Reading a nanobody interface through its mutants

The target is a TlpA family protein disulfide reductase from Gammaproteobacteria: MNRLLRPVVPMLLFACCVAQPVVAEPADFTLQDLSGKPVSLSDFRGRWVVVNFWASWCSPCVREIPELVTFQSNHPDVRVIGINFEEGSARDAAEFLRPFAVNFPNLKIGSMPLAPFEPLEGLPTTAIVDPDGEMVERYLGPMNAANLAATLARHADRSGGPE

The starting binder is a nanobody, numbered sequentially along its chain: QVQLQESGGGLVQAGGSLRLSCTTSGLTFRNPTISWFRQAPGEEREFVGAIVTGMGRTDYADSVKGRFTISRDNAKNTFYLQMNSLKTEDTAVYYCAAKDSEGIRFFGPPDYWGQGTQVTVSS

In silico complex, binder last:
């Protein structure tokens, strides 16, 4: 009379699936900031992140710094992160940045290439990372605050816009 | 005037080693990209490797990875190509080249070329 109600189920199906974890991982890195404290890209999940690669000897990078400061001031919900991408010490990079009064963290590049951002084709390079950690754009050349804002708006509309 | 001068070429037996030098002068920027290229008779010039100076990043053609190393002597504006485990197919004229830019683009057509140095690997 009774169906043997073991919902045995199928439930066990889930077990099989567990054996196949083929998931593309979001972008991540951990680097030291210029005072030596570790900072990870994954600390900023849930926010749009602008990753800017620069060097003190790169004149167009240096001209871009005030535009990044302006952008960060106008977009507190976005995280700008500078990567000092040159040989030399974190102290030298910090001293170089002092007159710019930067309002975003700067990290010192390590010896390991940063996938998926490297290899770089040149400097400055700006990468846009979405709130889930996916790199959605990489741009070579200086940007101004307005162009950066427009770029972010285009990506945000595509990923979060209702209809 | 920019000058690139290669030296250190010669005849070497297969399995041997050779170090090429590239001495630079007259470059505008402190951190150019220095590249090595080679050309065998009747072949097109091919990329061997590069160093983006000031950043400590190198890149190599697959055919030479693990055997060739690029380094810099900052005190003398001299760059080296250390070639180990040489094969007869490494026989070519080797060229040093520079891309003298302020960091917008590290790679692409070099701005300056050396005159080349012959490397001959005998079996």
């Amino acid at each position: 009379m009774n169906r043997l109600l073991r919902p045995v189920v199928p439930m066990l199906l889930f077990a099989c699936c567990v054996a196949q974890p083929v998931v593309a991982e979001p972008a991540d890195f951990t680097l030291q900031d210029l005072s030596g404290k570790p900072v990870s890209l994954s600390d900023f999940r849930g926010r749009w992140v602008v990753v800017n690669f620069w060097a003190s000897w790169c004149s167009p990078c240096v001209r871009e710094i005030p535009e990044l400061v302006t952008f960060q001031s106008n977009h507190p919900d976005v995280r700008v992160i500078g990567i000092n991408f040159e040989e030399g010490s974190a102290r030298d990079a910090a001293e170089f940045l002092r007159p710019f009064a930067v309002n975003f963290p700067n990290l010192k590049i390590g010896s390991m290439p940063l996938a998926p951002f490297e290899p770089l084709e040149g400097l400055p390079t700006t990468a846009i990372v979405d709130p889930d950690g996916e790199m959605v754009e990489r741009y070579l050349g200086p940007m101004n605050a307005a162009n950066l804002a427009a770029t972010l708006a285009r990506h945000a509309d595509r990923s979060g816009g209702p209809e | 005037q920019v000058q690139l001068q290669e030296s250190g070429g010669g005849l070497v037996q297969a399995g041997g080693s050779l170090r090429l030098s590239c001495t630079t002068s007259g470059l505008t920027f402190r951190n150019p990209t220095i590249s090595w290229f080679r050309q065998a008779p009747g072949e097109e010039r091919e990329f061997v490797g590069a160093i983006v100076t000031g950043m400590g990043r190198t890149d190599y053609a697959d055919s030479v990875k693990g055997r060739f190393t690029i380094s810099r002597d900052n005190a003398k504006n001299t760059f080296y190509l250390q070639m180990n485990s040489l094969k007869t197919e490494d026989t070519a004229v080797y060229y040093c080249a520079a891309k003298d830019s302020e960091g917008i683009r590290f790679f692409g057509p070099p701005d300056y070329w050396g005159q080349g140095t012959q490397v001959t690997v005998s079996s």

Every structure and every effect on binding described here is computed rather than measured.

Can I order the M55Q mutant without worrying about losing binding? No, predicted binding drops sharply. In the starting design, Met55 in the binder's CDR2 rests against the target's Trp57 and Phe85. With glutamine there, no reliable pose emerges. Glutamine is about as long as methionine but ends in a polar amide, so the likely trouble is placing a group that favors water against two aromatic rings.

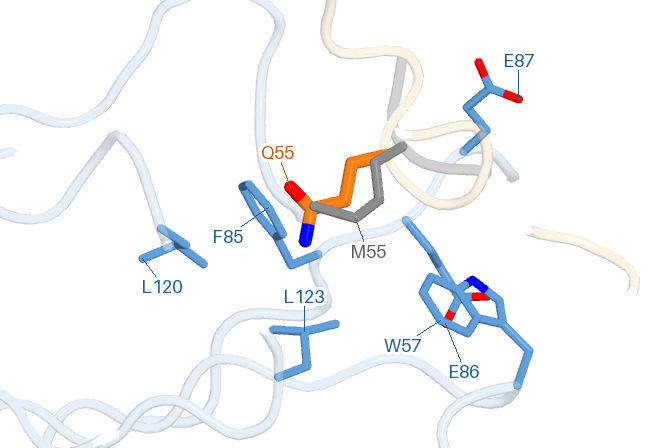
M55Q laid onto the earlier pose near the target's Trp57, Phe85 and Leu123, with the old side chain gray, the new one orange and target residues blue. Dashes in these pictures mark polar contacts in a single prediction; the discussion ignores those that don't recur across predictions.

How does G56D fare against the target compared with the best design so far? It is predicted to fare worse. The backbone of Gly56, also in CDR2, forms a hydrogen bond with the target's Glu87, and the mutant's placement is uncertain. Aspartate would bring a negative charge close to that glutamate and restrict a backbone that glycine leaves flexible. Either could account for the decline.

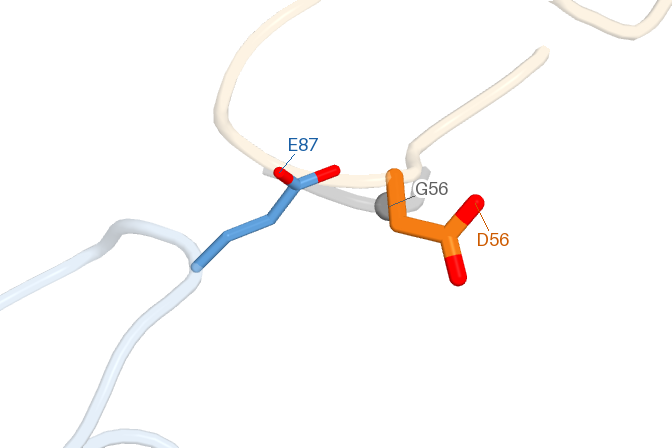
G56D beside the target's Glu87.

Is R105L affinity-enhancing, affinity-reducing or neutral? Affinity-reducing, according to the prediction. Arg105 in the binder's CDR3 makes a salt bridge with the target's Glu121. Leucine has no charge with which to keep that pairing, and the mutant cannot be positioned with confidence. The positive charge seems to be worth more here than a hydrophobic side chain.

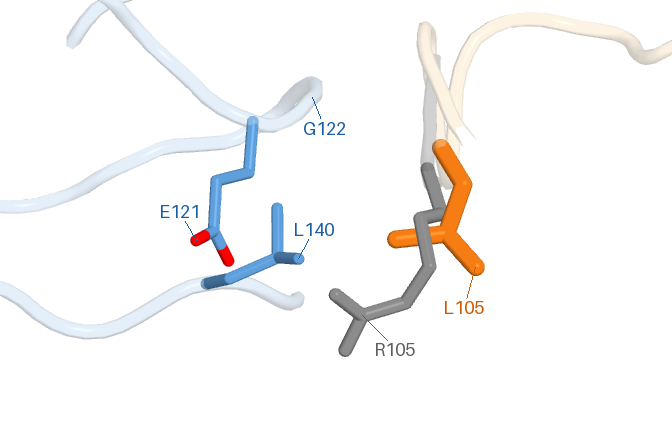
R105L with the target's Glu121, Gly122 and Leu140.

Does F106Y bind the target less or more avidly than the best design so far? Much less avidly, the calculation suggests. Phe106 in CDR3 lies against the target's loop of Leu120, Glu121, Gly122 and Leu123, and shares a backbone hydrogen bond with Glu121. Tyrosine adds only a hydroxyl, yet the modelled complex becomes unreliable. The ring probably sits in a snug, nonpolar space with neither room nor a partner for that group.

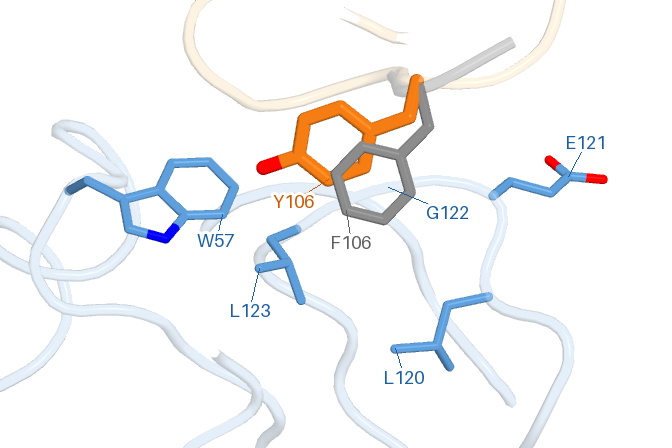
F106Y among the target's Trp57 and the loop from Leu120 to Leu123.

Would a mutant combining N31S and G54R bind more weakly or more strongly? Far more weakly, by prediction. The binder's Asn31, in CDR1, touches the target's Trp57, while its Gly54, in CDR2, bonds backbone to backbone with the target's Glu87. The double mutant has no dependable pose. Serine offers the tryptophan less surface, and arginine may crowd a close backbone approach, but the two effects cannot be separated.

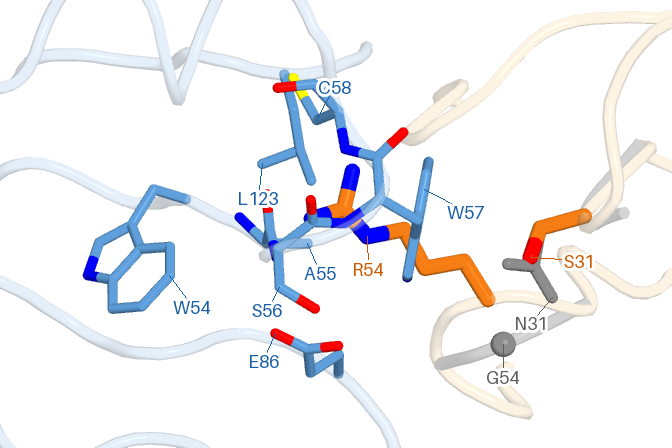
N31S and G54R laid onto the earlier pose near the target's Ser56, Trp57 and Glu86.

Can I order G103K and expect to keep binding? No, a large loss is predicted. Gly103 in CDR3 comes close enough to the target's Leu123 for their backbones to share a hydrogen bond. With lysine, the binder finds no convincing position. A plausible reading is that this part of the loop can approach so closely because it has no side chain.

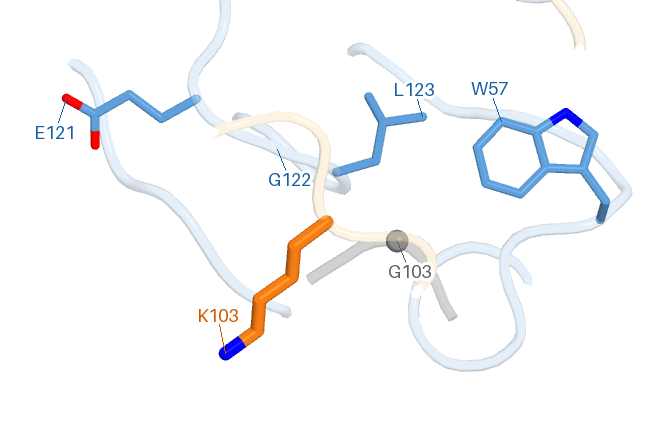
G103K laid onto the earlier pose with the target's Trp57, Glu121, Gly122 and Leu123.

How does I104T compare with the best design so far? It fares better in the prediction. Ile104 in CDR3 leans on the target's Pro60 and makes a backbone hydrogen bond with its Leu123. Threonine keeps the proline contact but loses that bond, while the binder's Arg57 gains packing against the target's Glu118. These contacts do not clearly explain the improvement, though a smaller side chain with the same branching near the backbone may fit more easily. I104T is carried forward.

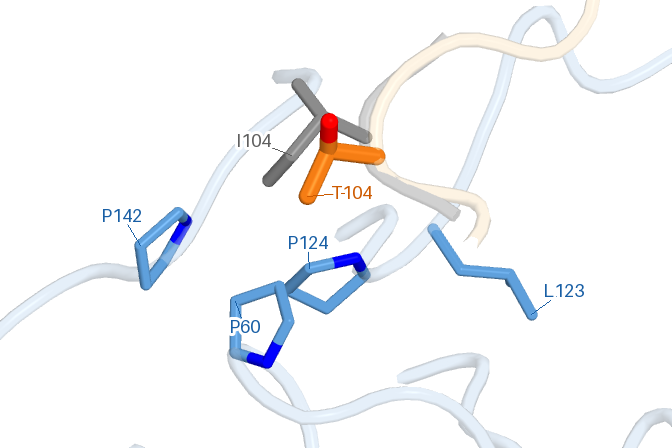
I104T with the target's Pro60, Leu123, Pro124 and Pro142.

Should G103W be classed as affinity-enhancing, affinity-reducing or neutral? Strongly affinity-reducing, as computed. The binder's Gly103, with its backbone bond to the target's Leu123, now gives way to the largest side chain of all, and no trustworthy pose results. Tryptophan and lysine have very different chemistry, so their shared outcome points to a lack of space or a need for glycine's flexibility.

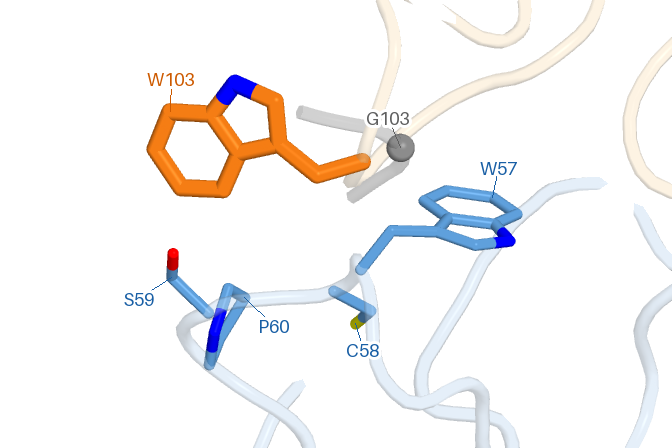
G103W beside the target's Trp57, Cys58, Ser59 and Pro60.

Is F107Y a less or a more avid binder than the best design so far? It is expected to bind about equally. Phe107 in CDR3 only grazes the target's Leu120 and Glu121, and tyrosine does the same, so the hydroxyl presumably has room at this edge. Elsewhere, the binder's Thr104 recovers the backbone bond to the target's Leu123, and its Met55 trades the target's Trp57 and Leu123 for Glu86. The binder's Arg57 also stops packing against the target's Glu118. With no net benefit, the substitution is not kept.

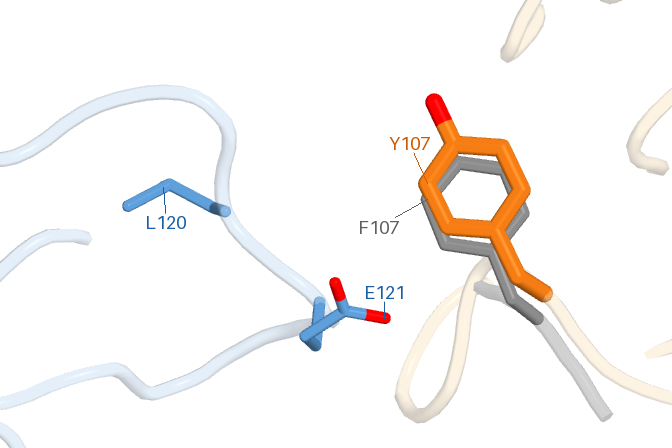
F107Y next to the target's Leu120 and Glu121.

Would F106M together with F107Y make binding weaker or stronger? Much weaker, most likely, going by the model. The binder's Phe106 had covered the target's loop from Leu120 to Leu123, with Phe107 just brushing it, and the mutant's pose is unresolved. Since F107Y alone makes little difference, suspicion falls on the methionine, although the pair could behave differently together.

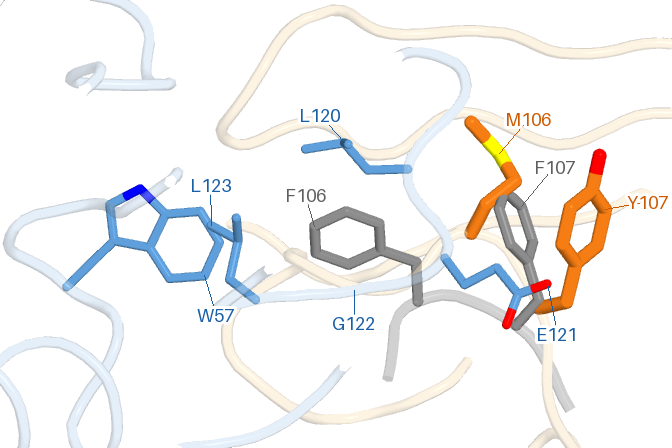
F106M and F107Y laid onto the earlier pose with the target's Trp57 and Leu120 to Leu123.

Can I order F106M by itself without risking binding? No, predicted binding again falls steeply. The binder has no well-defined placement, so this substitution is enough to do the damage. Methionine is hydrophobic, but its flexible chain lacks the broad, flat face that Phe106 presents to the target's loop. Taken with the tyrosine result, this suggests that the site selects for both shape and nonpolar character.

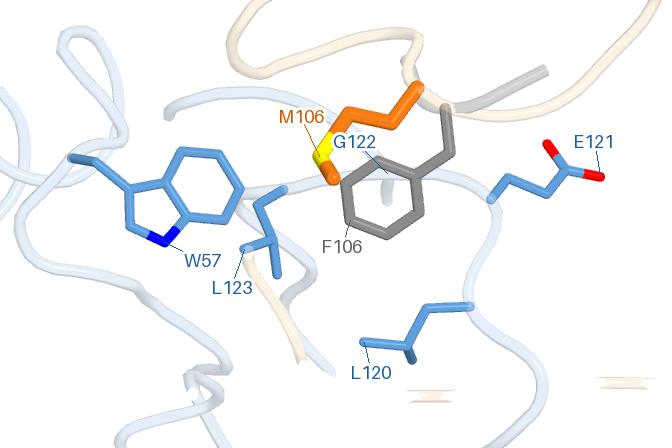
F106M among the target's Trp57, Leu120, Glu121, Gly122 and Leu123.

How does M55V fare against the best design so far? It fares better, computationally. At this stage the binder's Met55 contacts the target's Trp57, Phe85 and Leu123. Valine gives up the leucine but stays against both rings, and the binder's Phe106 now reaches the target's Phe85 too. Unlike glutamine, valine keeps the patch nonpolar, and its compactness may let the neighboring phenylalanine settle in. M55V joins I104T in the best design so far.

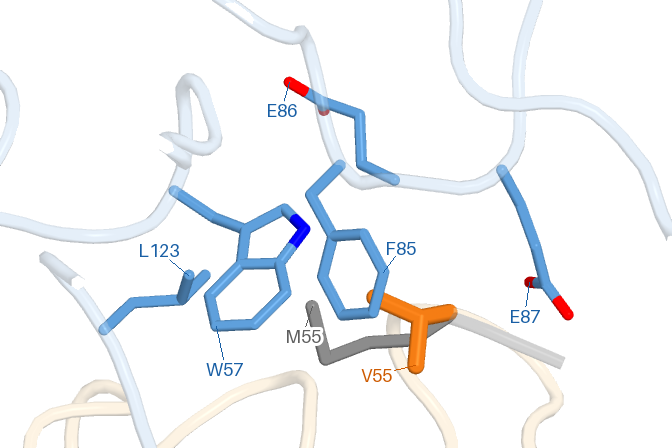
M55V with the target's Trp57, Phe85, Glu86, Glu87 and Leu123.

Is R57W likely to enhance affinity, reduce it or leave it alone? It is predicted to reduce it greatly. The binder's Arg57, in CDR2, lies against the target's Phe85, donates hydrogen bonds to the backbone of Gly110 and Ser111, and forms a salt bridge with Glu118. The tryptophan mutant cannot be placed reliably. Its ring might supply packing, but could hardly replace arginine's charge and spread of hydrogen bond donors.

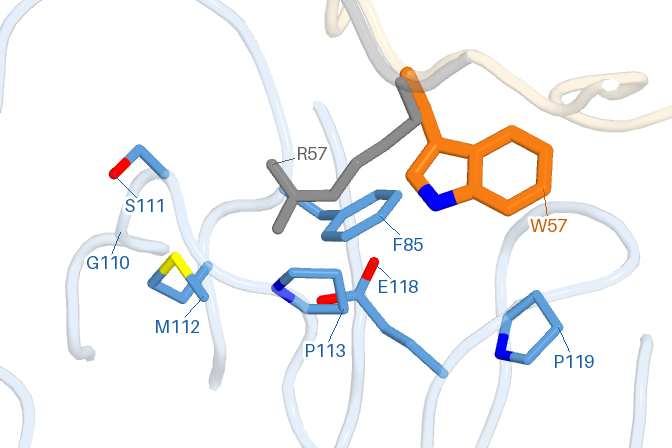
R57W laid onto the earlier pose near the target's Phe85, Gly110, Ser111 and Glu118.

Does F107R bind less or more avidly than the best design so far? Far less avidly, in the model. The binder's Phe107 has only a glancing contact with the target's Leu120 and Glu121, yet arginine leaves the pose in doubt, despite the nearby negative charge. The contacts do not explain so large an effect. Because tyrosine is tolerated, an aromatic ring here may help support the shape of CDR3.

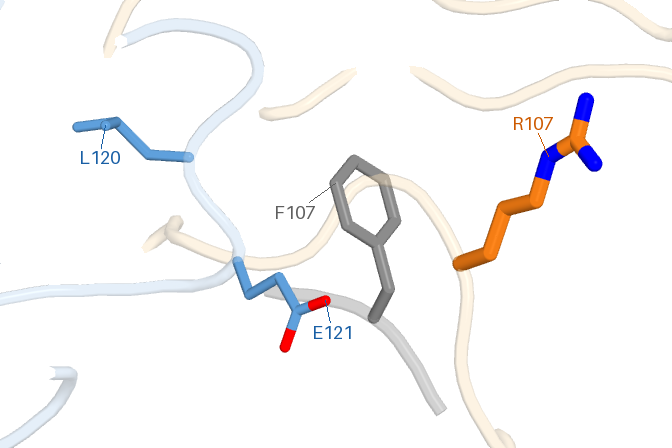
F107R laid onto the earlier pose beside the target's Leu120 and Glu121.

Would R57S combined with F106S bind more weakly or more strongly? The prediction is for much weaker binding. The binder's Arg57 had linked the target's Phe85, Gly110, Ser111 and Glu118, while its Phe106 had packed against Phe85 and the target's loop from Leu120 to Leu123. No credible pose is found with the two serines. Both are probably too short to reach those partners, but their shares of the loss are unknown.

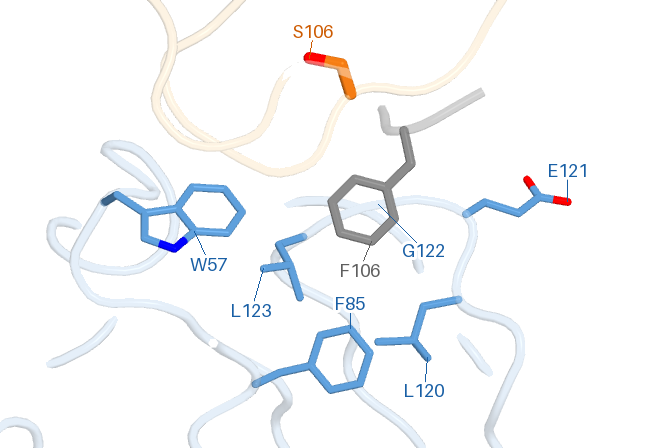
F106S laid onto the earlier pose with the target's Trp57, Phe85 and Leu120 to Leu123.

Can I order G103R without worrying about binding? No, binding is expected to drop heavily. Where the binder's Gly103 had made its backbone bond with the target's Leu123, arginine leaves no settled arrangement. Like lysine and tryptophan, it is probably too large for this close approach. Small replacements remain untested.

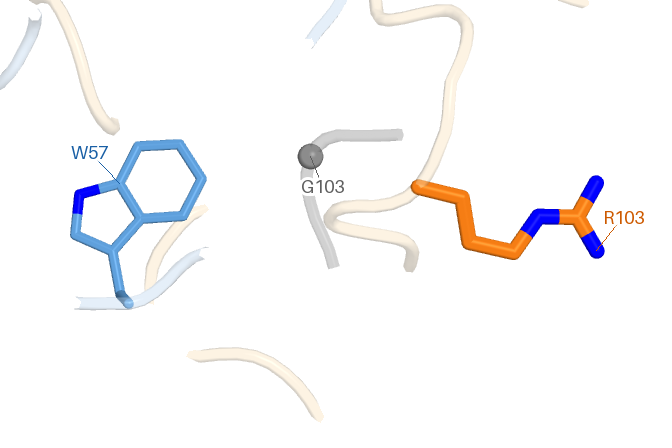
G103R laid onto the earlier pose beside the target's Trp57.

How does R57G fare compared with the best design so far? Far worse, by the computed result. Glycine removes the whole side chain through which the binder's Arg57 engages the target's Phe85, Gly110, Ser111 and Glu118, and the pose becomes uncertain. Since both a bulky ring and no side chain fare badly, arginine's particular combination of reach, charge and hydrogen bonding appears to matter.

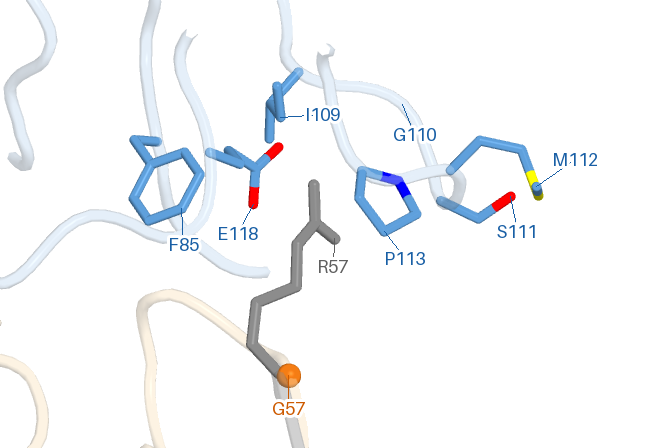
R57G laid onto the earlier pose near the target's Phe85, Gly110, Ser111 and Glu118.

Is P32Y together with T104V affinity-enhancing, affinity-reducing or neutral? Affinity-enhancing, the prediction says. Position 32 in the binder's CDR1 has no lasting target contact as either proline or tyrosine. At position 104, valine keeps threonine's contact with the target's Pro60 and adds packing on Leu140 and a backbone bond to Leu123. The binder's Arg30 and Phe106 both gain contact with the target's Trp57, while its Gly103 loses the backbone bond to Leu123.

Valine is about the size of threonine but wholly nonpolar, which should suit proline and leucine neighbors. Tyr32 could also help indirectly by reshaping CDR1, so neither substitution can take sole credit. Both are kept.

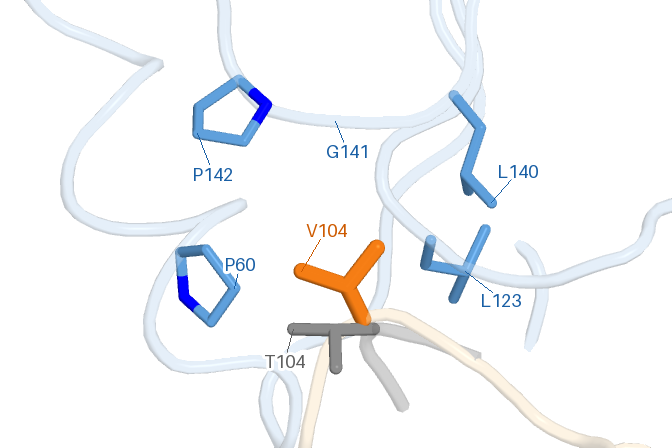
T104V with the target's Pro60, Leu123, Leu140, Gly141 and Pro142.

The best design overall carries P32Y, M55V and valine in place of the original Ile104. It has a confidently modelled interface and is predicted to bind far better than the starting nanobody: QVQLQESGGGLVQAGGSLRLSCTTSGLTFRNYTISWFRQAPGEEREFVGAIVTGVGRTDYADSVKGRFTISRDNAKNTFYLQMNSLKTEDTAVYYCAAKDSEGVRFFGPPDYWGQGTQVTVSS

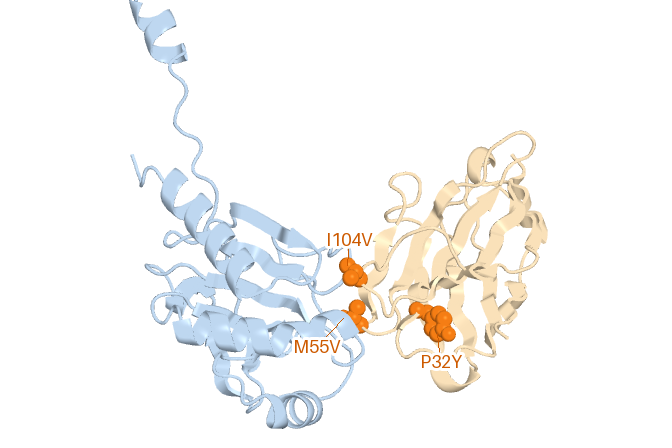
The whole final complex, with the target pale blue, the binder pale orange and the side chains that differ from the start as orange spheres.

For this target, the predictions favor a nonpolar center flanked by positive charges. The binder's Phe106 fills that center, touching the target's Trp57, Phe85 and the loop from Leu120 to Leu123. Compact hydrophobic side chains suit binder position 55, against the target's Phe85, and position 104, against its Pro60 and Leu140. The binder's Arg57 pairs with the target's Glu118 and bonds to the backbone from Gly110 to Met112, while its Arg105 pairs with Glu121. In the final model, the binder's Arg30 and Asn31 also cover the target's Trp57, and framework Arg72 forms a salt bridge with its Glu87, though none of these three is tested alone.

The predictions also favor keeping glycine at binder positions 56 and 103, and tentatively at 54, with an aromatic ring at 107. They argue against a polar amide at 55, an acid at 56, bulk at 103, removing the charge at 57 or 105, and even conservative replacements for Phe106.